The target is a bacterial Mop domain-containing protein, possibly a single domain of it.

Target sequence: MAAFVGTETIVPGRVQEVADGLAAVKVGERLIEAGGEVAAGDGVLVCIRPEDVTLGPPGDGGPTSARNRLPATVTRITPAGPWVRVELDAGFPLVALITKQSLEELSLAPGSAAVATLKATAVHLIRRQVTGDR

Starting antibody Fv, numbered sequentially along each chain: VH: QVQLVQSGAEVKKPGASVKVSCKASGYTSDYNTTHWVRQAPGQGLEWMGNIYHSSGLTNYAEKFKNRVTMTRDTSISTAYMELSRLRSDDTAVYYCARTYGGSPKLYWGQGTLVTVSS VL: DIVMTQSPLSLPVTPGEPASISCRSSQNLEDIFEIWYFEWYLQKPGQSPQLLIYKDSNRDSGVPDRFSGSGSGTDFTLKISRVEAEDVGVYYCFQRGHDTSTFGQGTKVEIK

Backbone model:
Amino acid sequence: MAAFVGTETIVPGRVQEVADGLAAVKVGERLIEAGGEVAAGDGVLVCIRPEDVTLGPPGDGGPTSARNRLPATVTRITPAGPWVRVELDAGFPLVALITKQSLEELSLAPGSAAVATLKATAVHLIRRQVTGDR
Amino acid sequence: QVQLVQSGAEVKKPGASVKVSCKASGYTSDYNTTHWVRQAPGQGLEWMGNIYHSSGLTNYAEKFKNRVTMTRDTSISTAYMELSRLRSDDTAVYYCARTYGGSPKLYWGQGTLVTVSS
Amino acid sequence: DIVMTQSPLSLPVTPGEPASISCRSSQNLEDIFEIWYFEWYLQKPGQSPQLLIYKDSNRDSGVPDRFSGSGSGTDFTLKISRVEAEDVGVYYCFQRGHDTSTFGQGTKVEIK
């Protein structure tokens, strides 16, 4: 049985605006679109599963239904059973899970640029309590 | 066509610090990585560390990790390396080597001579 | 940190002769990942290092085809099929790891 990756992307963010059921959430210097019952000004945890992150080559891709397109740099590559776990600097730490074939096709190495894409429906928000950081 | 320009030569006394800069000409990407490498007179190349520009994540060679700090300012396309508690054996040319265009290929600056003498 | 060991450290050559430089890593790079970035650099007198070979066997743009790289695991080799006068300088192997990276000690190639 392949080892399940024990680390998901879980990073703090702040909801900047909500329109048409989508929240724009600031994470570091990036904006990430997510669905959820949140309001502007809310502190949240932004949760992204590694298997929901698609990696592609740098540059402009064609149109997709994925709302989030994050330029990133590969920082670490490790085996994860039949998969490869790719850590990225997307302005915040991001993890993707890809096949070894995809790793080879994209020629990824530490320092390589990639573009991470994910749908807004794959970004999960957990509201934090307003009263303070703990 | 990337050009890297490093700050000028410096003379320092033992115990001081030095901060070397590395600016990319005509370049405005925040997913670059900068490596710092030094070369003492008559010696080989020695990797000191790197920095990922987007978040500022750093990795330092064990030899330097307690004395080196690498930073960057993405607004002016500049990376920095600061080495503290200088000793005479820190006299070296300090190079930056930087990625460009999404490729992991490194482009090298001209080098900065740092001389540490009492 | 991984140690990279080059041999020979000094290599006097006659123009037209072949040359071979080896680089051995303290860890098996295949066990870490075949995708670790392994490079060869040439530093000519008074110049910054210049890339010759990346990903162990790929020549950089503008590098003559007399240069070739090969190897895997712990053993890597740079070959120059016919040394020319412009090839003098110090050659370095370089491994780019996940966390830290390491140069070999250098091999000085000079004309006899």
């Amino acid at each position: 049985m392949a080892a399940f990756v024990g680390t998901e992307t879980i990073v703090p963010g702040r909801v900047q605006e909500v329109a048409d059921g989508l929240a724009a959430v600031k994470v570091g210097e990036r904006l990430i679109e997510a669905g959820g019952e949140v309001a502007a000004g809310d502190g949240v945890l932004v949760c992204i599963r590694p298997e929901d992150v698609t990696l592609g080559p740098p540059g402009d891709g064609g149109p997709t239904s994925a709302r989030n397109r994050l330029p990133a740099t590969v920082t670490r590559i490790t085996p994860a059973g039949p998969w490869v776990r790719v850590e990225l600097d997307a302005g915040f730490p991001l993890v993707a899970l890809i096949t070894k074939q995809s790793l080879e096709e994209l020629s990824l190495a530490p320092g390589s640029a990639a573009v991470a894409t994910l749908k807004a429906t794959a970004v999960h928000l957990i509201r934090r309590q307003v009263t303070g950081d703990r | 066509q990337v050009q890297l320009v490093q700050s000028g030569a410096e003379v320092k006394k033992p115990g001081a610090s030095v901060k070397v800069s590395c600016k990319a000409s005509g370049y405005t990407s925040d997913y670059n990585t900068t490596h710092w490498v030094r070369q003492a007179p008559g010696q080989g190349l020695e990797w000191m560390g790197n920095i990922y520009h987007s978040s500022g994540l750093t990795n330092y060679a064990e030899k330097f990790k307690n004395r080196v700090t690498m930073t960057r300012d993405t607004s002016i396309s500049t990376a920095y390396m600061e080495l503290s508690r200088l000793r005479s054996d820190d006299t070296a040319v300090y190079y930056c080597a930087r990625t460009y265009g999404g490729s992991p290929k490194l482009y090298w600056g001209q080098g900065t001579l740092v001389t540490v003498s009492s | 940190d991984i140690v990279m060991t080059q041999s020979p450290l000094s290599l006097p050559v006659t123009p037209g002769e072949p040359a071979s430089i080896s680089c051995r890593s303290s860890q098996n790079l295949e066990d870490i990942f075949e995708i670790w970035y392994f490079e060869w650099y040439l530093q000519k007198p008074g110049q910054s290092p210049q890339l010759l070979i990346y990903k162990d066997s790929n020549r950089d743009s503008g590098v003559p085809d007399r240069f070739s790289g090969s190897g895997s695991g712990t053993d890597f080799t740079l070959k120059i099929s016919r040394v020319e006068a412009e090839d003098v300088g110090v050659y370095y192997c370089f491994q780019r790891g996940h966390d830290t990276s390491t140069f070999g000690q250098g091999t000085k190639v000079e004309i006899k």

All structures and binding effects described here are predicted by computation, and none has been measured in the laboratory.

## Mutant 1: VH T33S

Once VH T33S is made, the predicted interaction with the target is strengthened. In CDR-H1, the threonine grazes target T73 and G111, whereas serine, a methyl group smaller, grazes only G111. The larger changes lie elsewhere: VH T99 gains a hydrogen bond to the target G111 backbone and VH Y31 settles against target R30, while the salt bridge from VH D30 to R30 and contacts with target A113 are lost. The smaller side chain may let the loops reseat. This mutant becomes the current lead.

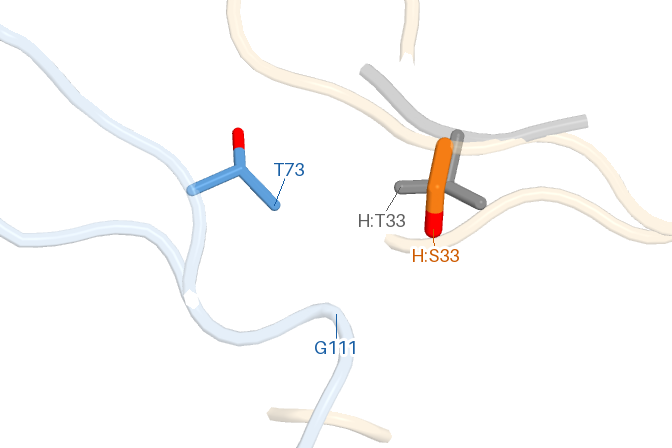
VH T33S near target T73 and G111, with the old side chain in gray, the new one in orange and target residues in blue. In every panel, a dashed line is a polar contact in that particular model; only those that persist from model to model count as bonds in the text.

## Mutant 2: VH S103M

What is modeled here is VH S103M, and it appears to impair binding. The CDR-H3 serine lightly touches target S112, while the longer methionine rests against target S107. VL H98 gains contact with target I77, but VH Y31 leaves target R30. A hydrophobic side chain may gain little beside a small polar residue, although the contacts do not settle the cause. The replacement is dropped.

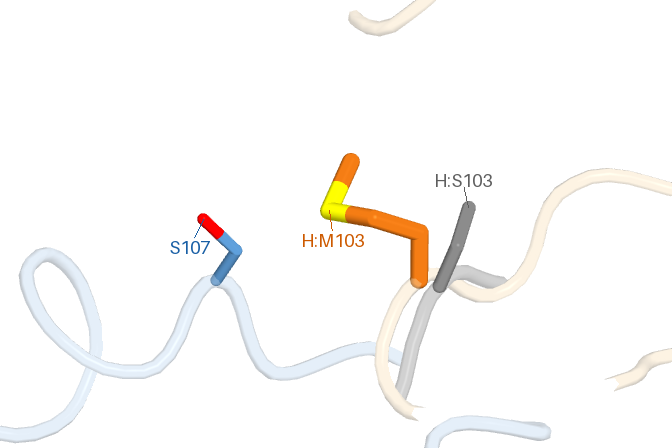
VH S103M beside target S107.

## Mutant 3: VH P104I

The VH P104I mutant looks, by prediction, like a much worse binder than the current lead. The proline lies against target A109; with isoleucine, the antibody cannot be placed reliably. Exchanging a compact ring for a branched side chain may reshape CDR-H3 or crowd the target loop beside it. Proline is retained.

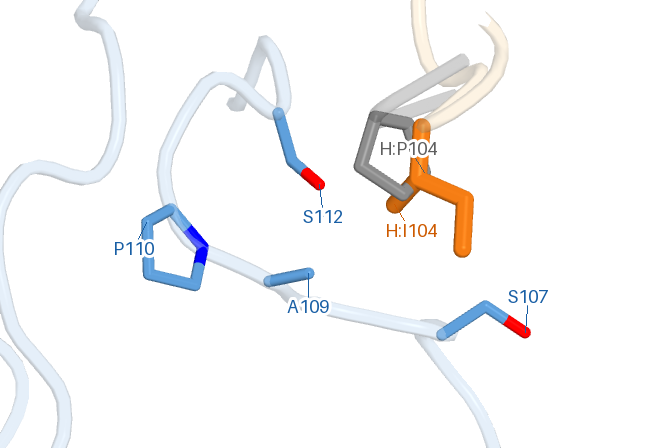
VH P104I with target S107, A109, P110 and S112.

## Mutant 4: VH H53N/S54K and VL E34Y

With VH H53N/S54K and VL E34Y in place, the computed interaction is undermined. In CDR-H2, VH S54 hydrogen bonds to target R30, D89 and G91. Lysine forfeits these bonds and brings a positive charge near R30, a plausible penalty. VH N53 loses the histidine's faint contact with target D89, and VH Y31 loses its backbone bond to target T73. VL Y34 extends the glutamate's contact with target P79 to V84 and K100, but the set as a whole is not kept.

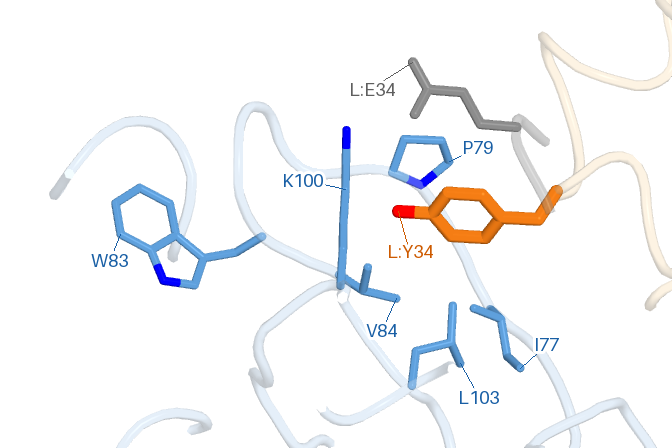
VL E34Y among target I77, P79, W83, V84, K100 and L103.

## Mutant 5: VH T99S

Modeling VH T99S appears to leave binding essentially unaffected. Both residues sit against target G111 and hydrogen bond to its backbone, which suggests that the hydroxyl serves this CDR-H3 contact and the methyl group is dispensable. The current lead keeps threonine.

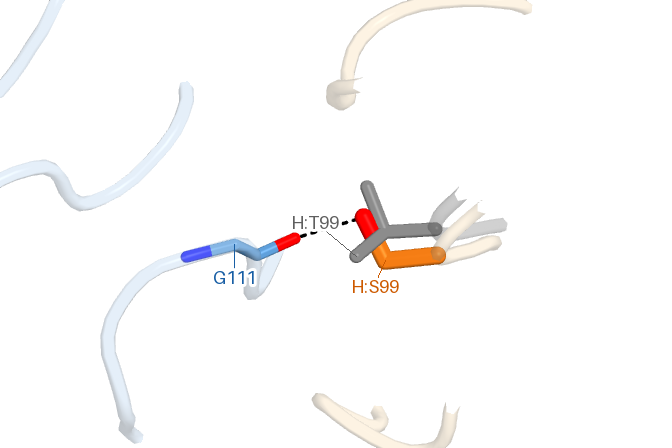
VH T99S beside target G111.

## Mutant 6: VL F33T

The VL F33T mutant is predicted to bind neither better nor worse than the current lead. The CDR-L1 phenylalanine only skims target R76 through P79, and threonine skims I77 alone. VL I35 also loses contact with target V84. The aromatic ring evidently contributes little, and the replacement is not adopted.

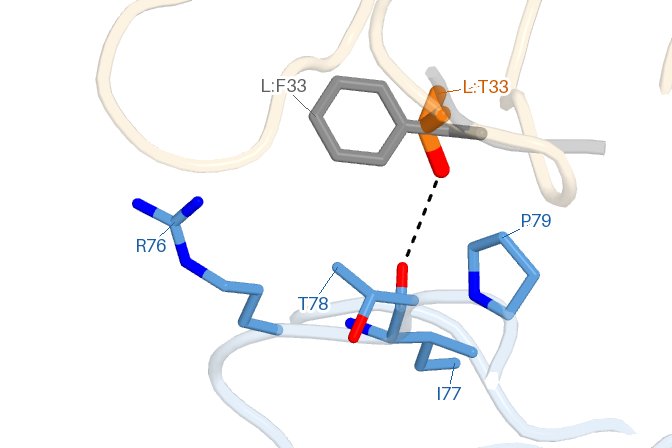
VL F33T alongside target R76, I77, T78 and P79.

## Mutant 7: VH Y31N/T99I/G102E

Once VH Y31N/T99I/G102E is introduced, the predicted interaction is severely undermined, and no dependable complex emerges. In the current lead, VH Y31 covers target R30, P71 and A72 and hydrogen bonds to R30 and T73. Asparagine lacks its broad ring, isoleucine lacks the hydroxyl with which VH T99 can bind target G111, and glutamate adds bulk and charge where VH G102 skirts target P58 and A113. Any of these could be responsible, and all are discarded.

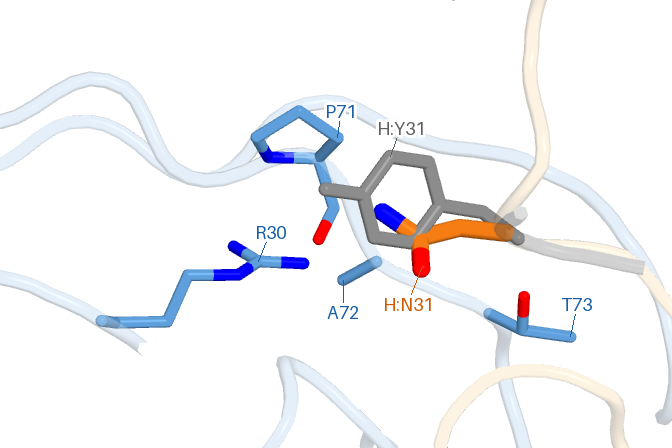
VH Y31N with target R30, P71, A72 and T73.

## Mutant 8: VH S33Y/Y52K and VL R96G

This model carries VH S33Y/Y52K and VL R96G, which appear to impair binding greatly. The binding mode becomes uncertain. Lysine removes the VH Y52 ring that spans target T73, T75 and D89, while tyrosine at VH 33 adds bulk near target G111, where a smaller residue was favored. VL R96 only brushes target P110, so the VH replacements are the likelier causes, though neither is isolated. The current lead stands.

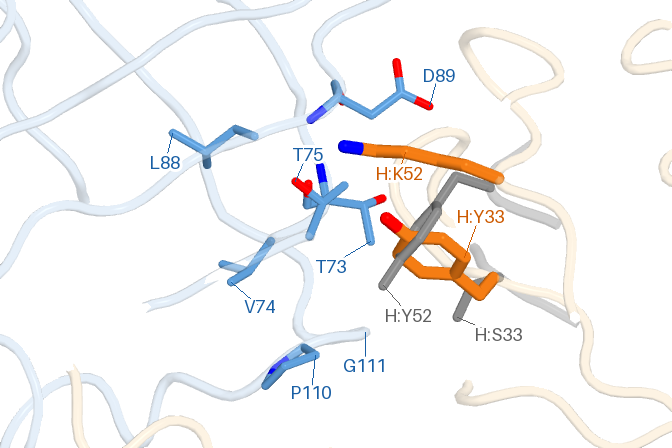
VH Y52K and S33Y, laid onto the earlier design's pose, near target T73, T75, D89 and G111.

## Mutant 9: VH S54Y/S55R/T99K

The VH S54Y/S55R/T99K mutant looks about equal to the current lead in predicted binding, but it docks differently. The original residues bond to target R30, D89, G91 and G111. Now VH Y54 hydrogen bonds to target E33 and the R67 backbone, VH R55 forms salt bridges with target E17 and E33, and VH K99 lies against target E29, uncomfortably near the positive R30. The tie thus reflects another interface and does not show that the original site tolerates these residues. The set is not carried forward.

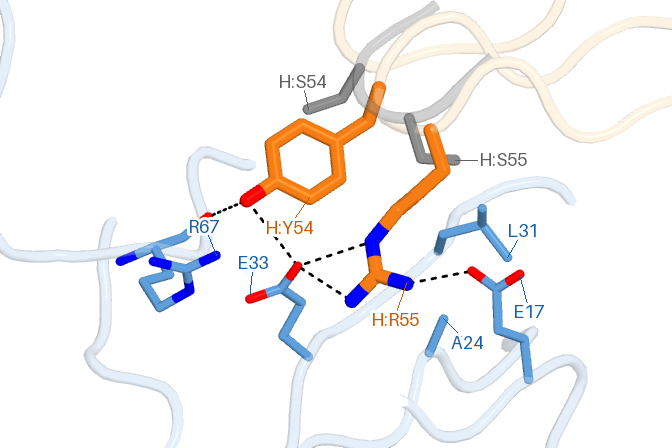
VH S55R and S54Y near target E17, L31, E33 and R67, with the old binder laid onto the new pose.

## Mutant 10: VL D31S/F33D/T100L

When VL D31S/F33D/T100L is made, the predicted interaction is greatly strengthened. VL D33 meets target K100, placing a negative side chain by a positive one where phenylalanine made only glancing contacts. VL S31 grazes target P79, whereas the aspartate had no consistent partner, and neither residue at VL 100 engages the target.

Neighboring CDR-L1 residues also gain: VL E30 forms a salt bridge with target R76, and VL I32 nestles against target I77 and T78. VH Y31 and VL I35 give up some packing. A better-seated loop is a reasonable explanation, but credit cannot be assigned to one replacement. All three enter the current lead.

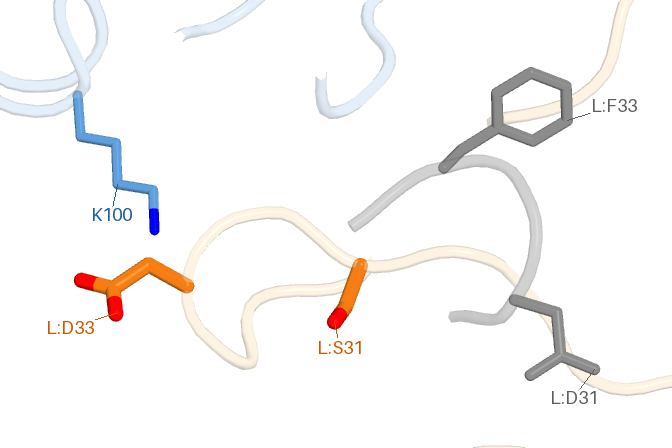
VL F33D and D31S with target K100, the old binder laid onto the new pose.

## Mutant 11: VH S55N/G102F and VL D99T

What is modeled next is VH S55N/G102F with VL D99T, and it appears to impair binding severely, leaving no reliable placement. Each original residue makes a polar contact: VH S55 with target D89, the VH G102 backbone with target S112, and VL D99, through a salt bridge, with target R76. The larger VH side chains may not fit, and threonine removes the VL charge. The effects cannot be separated, and none of the replacements is kept.

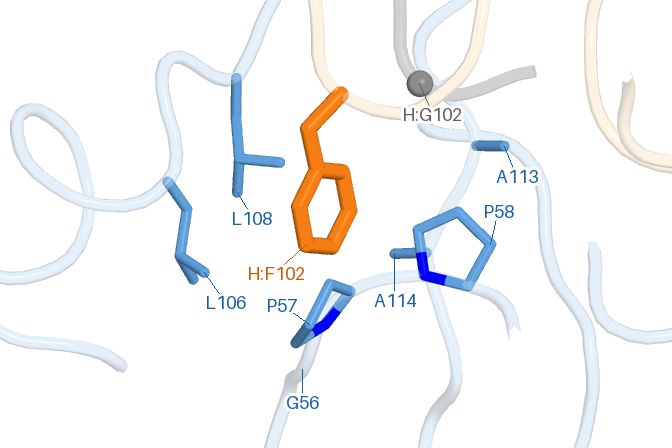
VH G102F near target P57, P58, L106, L108 and A113.

## Mutant 12: VH N32D/Y52F/P104I

The VH N32D/Y52F/P104I mutant is computed to be a worse binder than the current lead. VH F52 preserves the ring's contacts with target T73, T75 and D89 but loses the hydrogen bond to the T75 backbone. VH D32, like asparagine, just reaches T73. VH I104, this time within a defined complex, spreads from target A109 onto G111 and S112, while VH T99 and G101 lose their bonds to target G111 and A113. Isoleucine may be displacing its CDR-H3 neighbors. The current lead is unchanged.

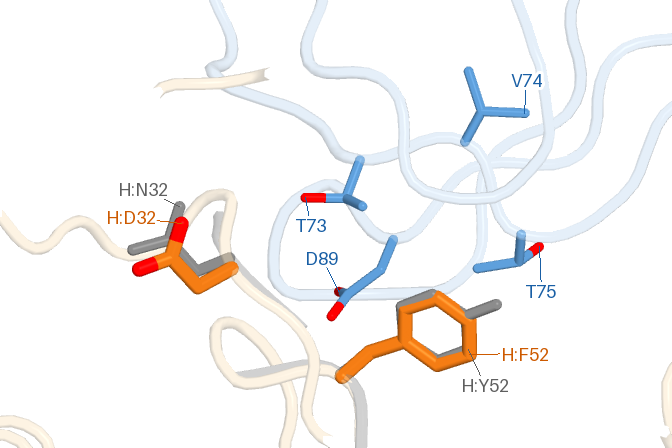
VH Y52F and N32D beside target T73, V74, T75 and D89.

## Mutant 13: VH P104T and VL I32V/Y37I

Once VH P104T and VL I32V/Y37I are made, the modeled interaction is sharply undermined and the antibody shifts. VL I32 fills a largely hydrophobic patch formed by target I77, T78, P79, V84 and L103; the shorter valine only grazes its edge. VL I37 keeps contact with target A109 and P110 but loses the tyrosine's reach to I77 and its bond to the L108 backbone. VH T104 still meets target A109, and VL E34 replaces VL E30 and D99 as the partner of target R76. Reduced CDR-L1 packing is a likely contributor, and the set is rejected.

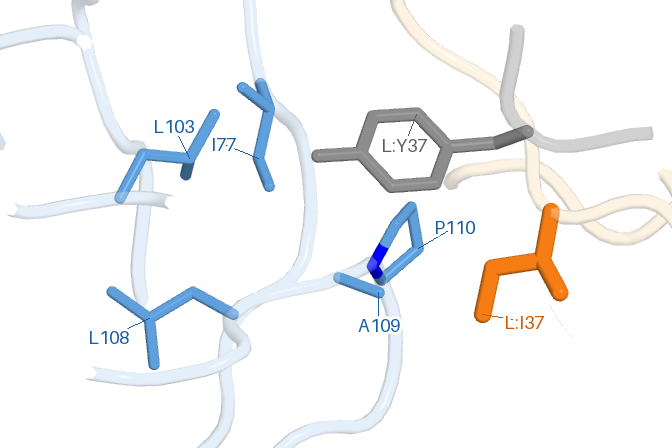
VL Y37I with target I77, L103, L108, A109 and P110.

## Mutant 14: VH S55H

VH S55H, modeled alone, appears to impair binding greatly. Serine hydrogen bonds to target D89 through both backbone and side chain and sits against G91, whereas histidine holds no lasting contact. The antibody shifts, VH Y52 and S54 lose target D89, and S54 also loses target R30. The ring is probably too large for this close approach, so serine stays.

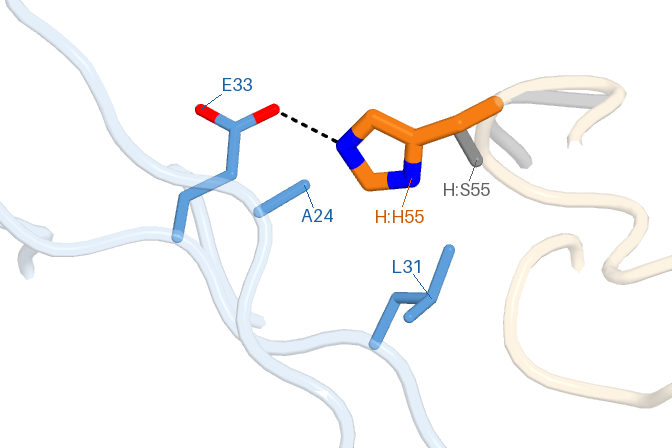
VH S55H with target A24, L31 and E33, the old binder laid onto the new pose.

## Mutant 15: VH D30E/Y52S and VL Y37V

The mutant combining VH D30E/Y52S and VL Y37V is expected to be a far worse binder, and it yields no trustworthy pose. VH D30 has only marginal contact with target R30, and glutamate preserves its charge. The other replacements remove the tyrosines covering target T73, T75 and D89 on the VH side and I77, A109 and P110 on the VL side, along with their hydrogen bonds. Losing both rings is the more plausible cause. The current lead is retained.

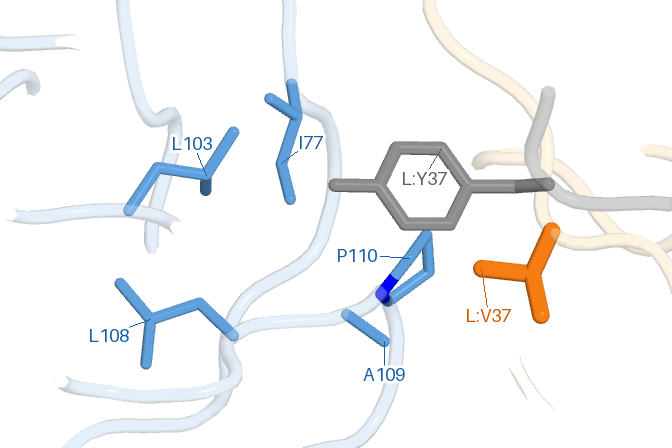
VL Y37V near target I77, L103, L108, A109 and P110.

## Mutant 16: VH H53P/P104G and VL R96L

With VH H53P/P104G and VL R96L, the predicted interaction is strengthened. VH P53 rests against target T73, whereas histidine only brushed D89. VH G104 has less contact with target A109 than proline did, and VL L96 gives up the arginine's bond to the target P110 backbone.

Elsewhere, VH S33 forms a backbone-to-backbone bond with target G111, VH S29 meets target P58, and VH S54 meets target A90. VH G101 loses its bond to target A113, and VL D99 its salt bridge to R76. Proline may steady CDR-H2 while glycine lets the VH loops settle closer, but neither effect is isolated. This mutant becomes the current lead.

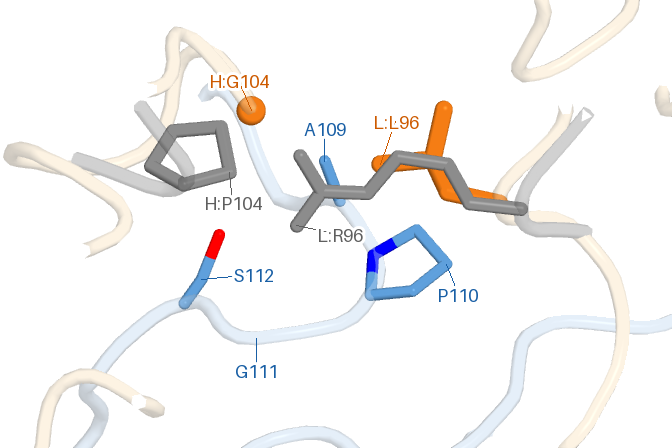
VH P104G and VL R96L beside target A109, P110, G111 and S112.

## What the predictions favor

The best design overall is mutant 16, which carries VH T33S/H53P/P104G and VL D31S/F33D/R96L/T100L. It is predicted to bind far better than the starting antibody, with a confidently modeled interface.

Final sequence: VH: QVQLVQSGAEVKKPGASVKVSCKASGYTSDYNSTHWVRQAPGQGLEWMGNIYPSSGLTNYAEKFKNRVTMTRDTSISTAYMELSRLRSDDTAVYYCARTYGGSGKLYWGQGTLVTVSS VL: DIVMTQSPLSLPVTPGEPASISCRSSQNLESIDEIWYFEWYLQKPGQSPQLLIYKDSNRDSGVPDRFSGSGSGTDFTLKISRVEAEDVGVYYCFQLGHDLSTFGQGTKVEIK

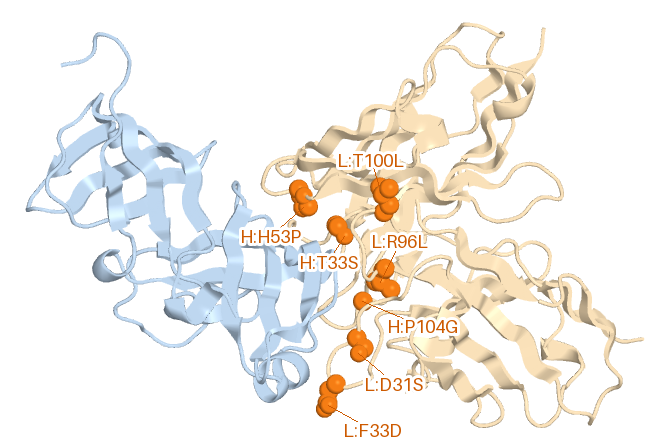
The final complex, with the target in pale blue, the binder in pale orange and the side chains that differ from the start as orange spheres.

On the VH side, the predictions favor aromatic rings at positions 31 and 52, lying over target P71 and over T73, T75 and D89, respectively, with proline at VH 53 accommodated beside them. Serines at VH 54 and 55 suit the close hydrogen bonding to target R30, D89 and G91. The target loop leading into G111 is best met by small residues: serine at VH 33, threonine or serine at VH 99, and, in the best combination, glycine at VH 104.

On the VL side, they favor isoleucine at position 32 for the hydrophobic patch around target I77, P79, V84 and L103, and tyrosine at 37 to cover A109 and P110 and bond to the L108 backbone. Complementary charges surround this core in the final model, where VL E30 pairs with target R76, VL D33 with K100, and VL K55 with E104.

The models argue against bulk at VH 55 in this binding mode, isoleucine at VH 104 and methionine at VH 103. Less certainly, because the evidence comes from combined replacements, they also disfavor positive charge near target R30 and smaller substitutes for the interface tyrosines or VL I32.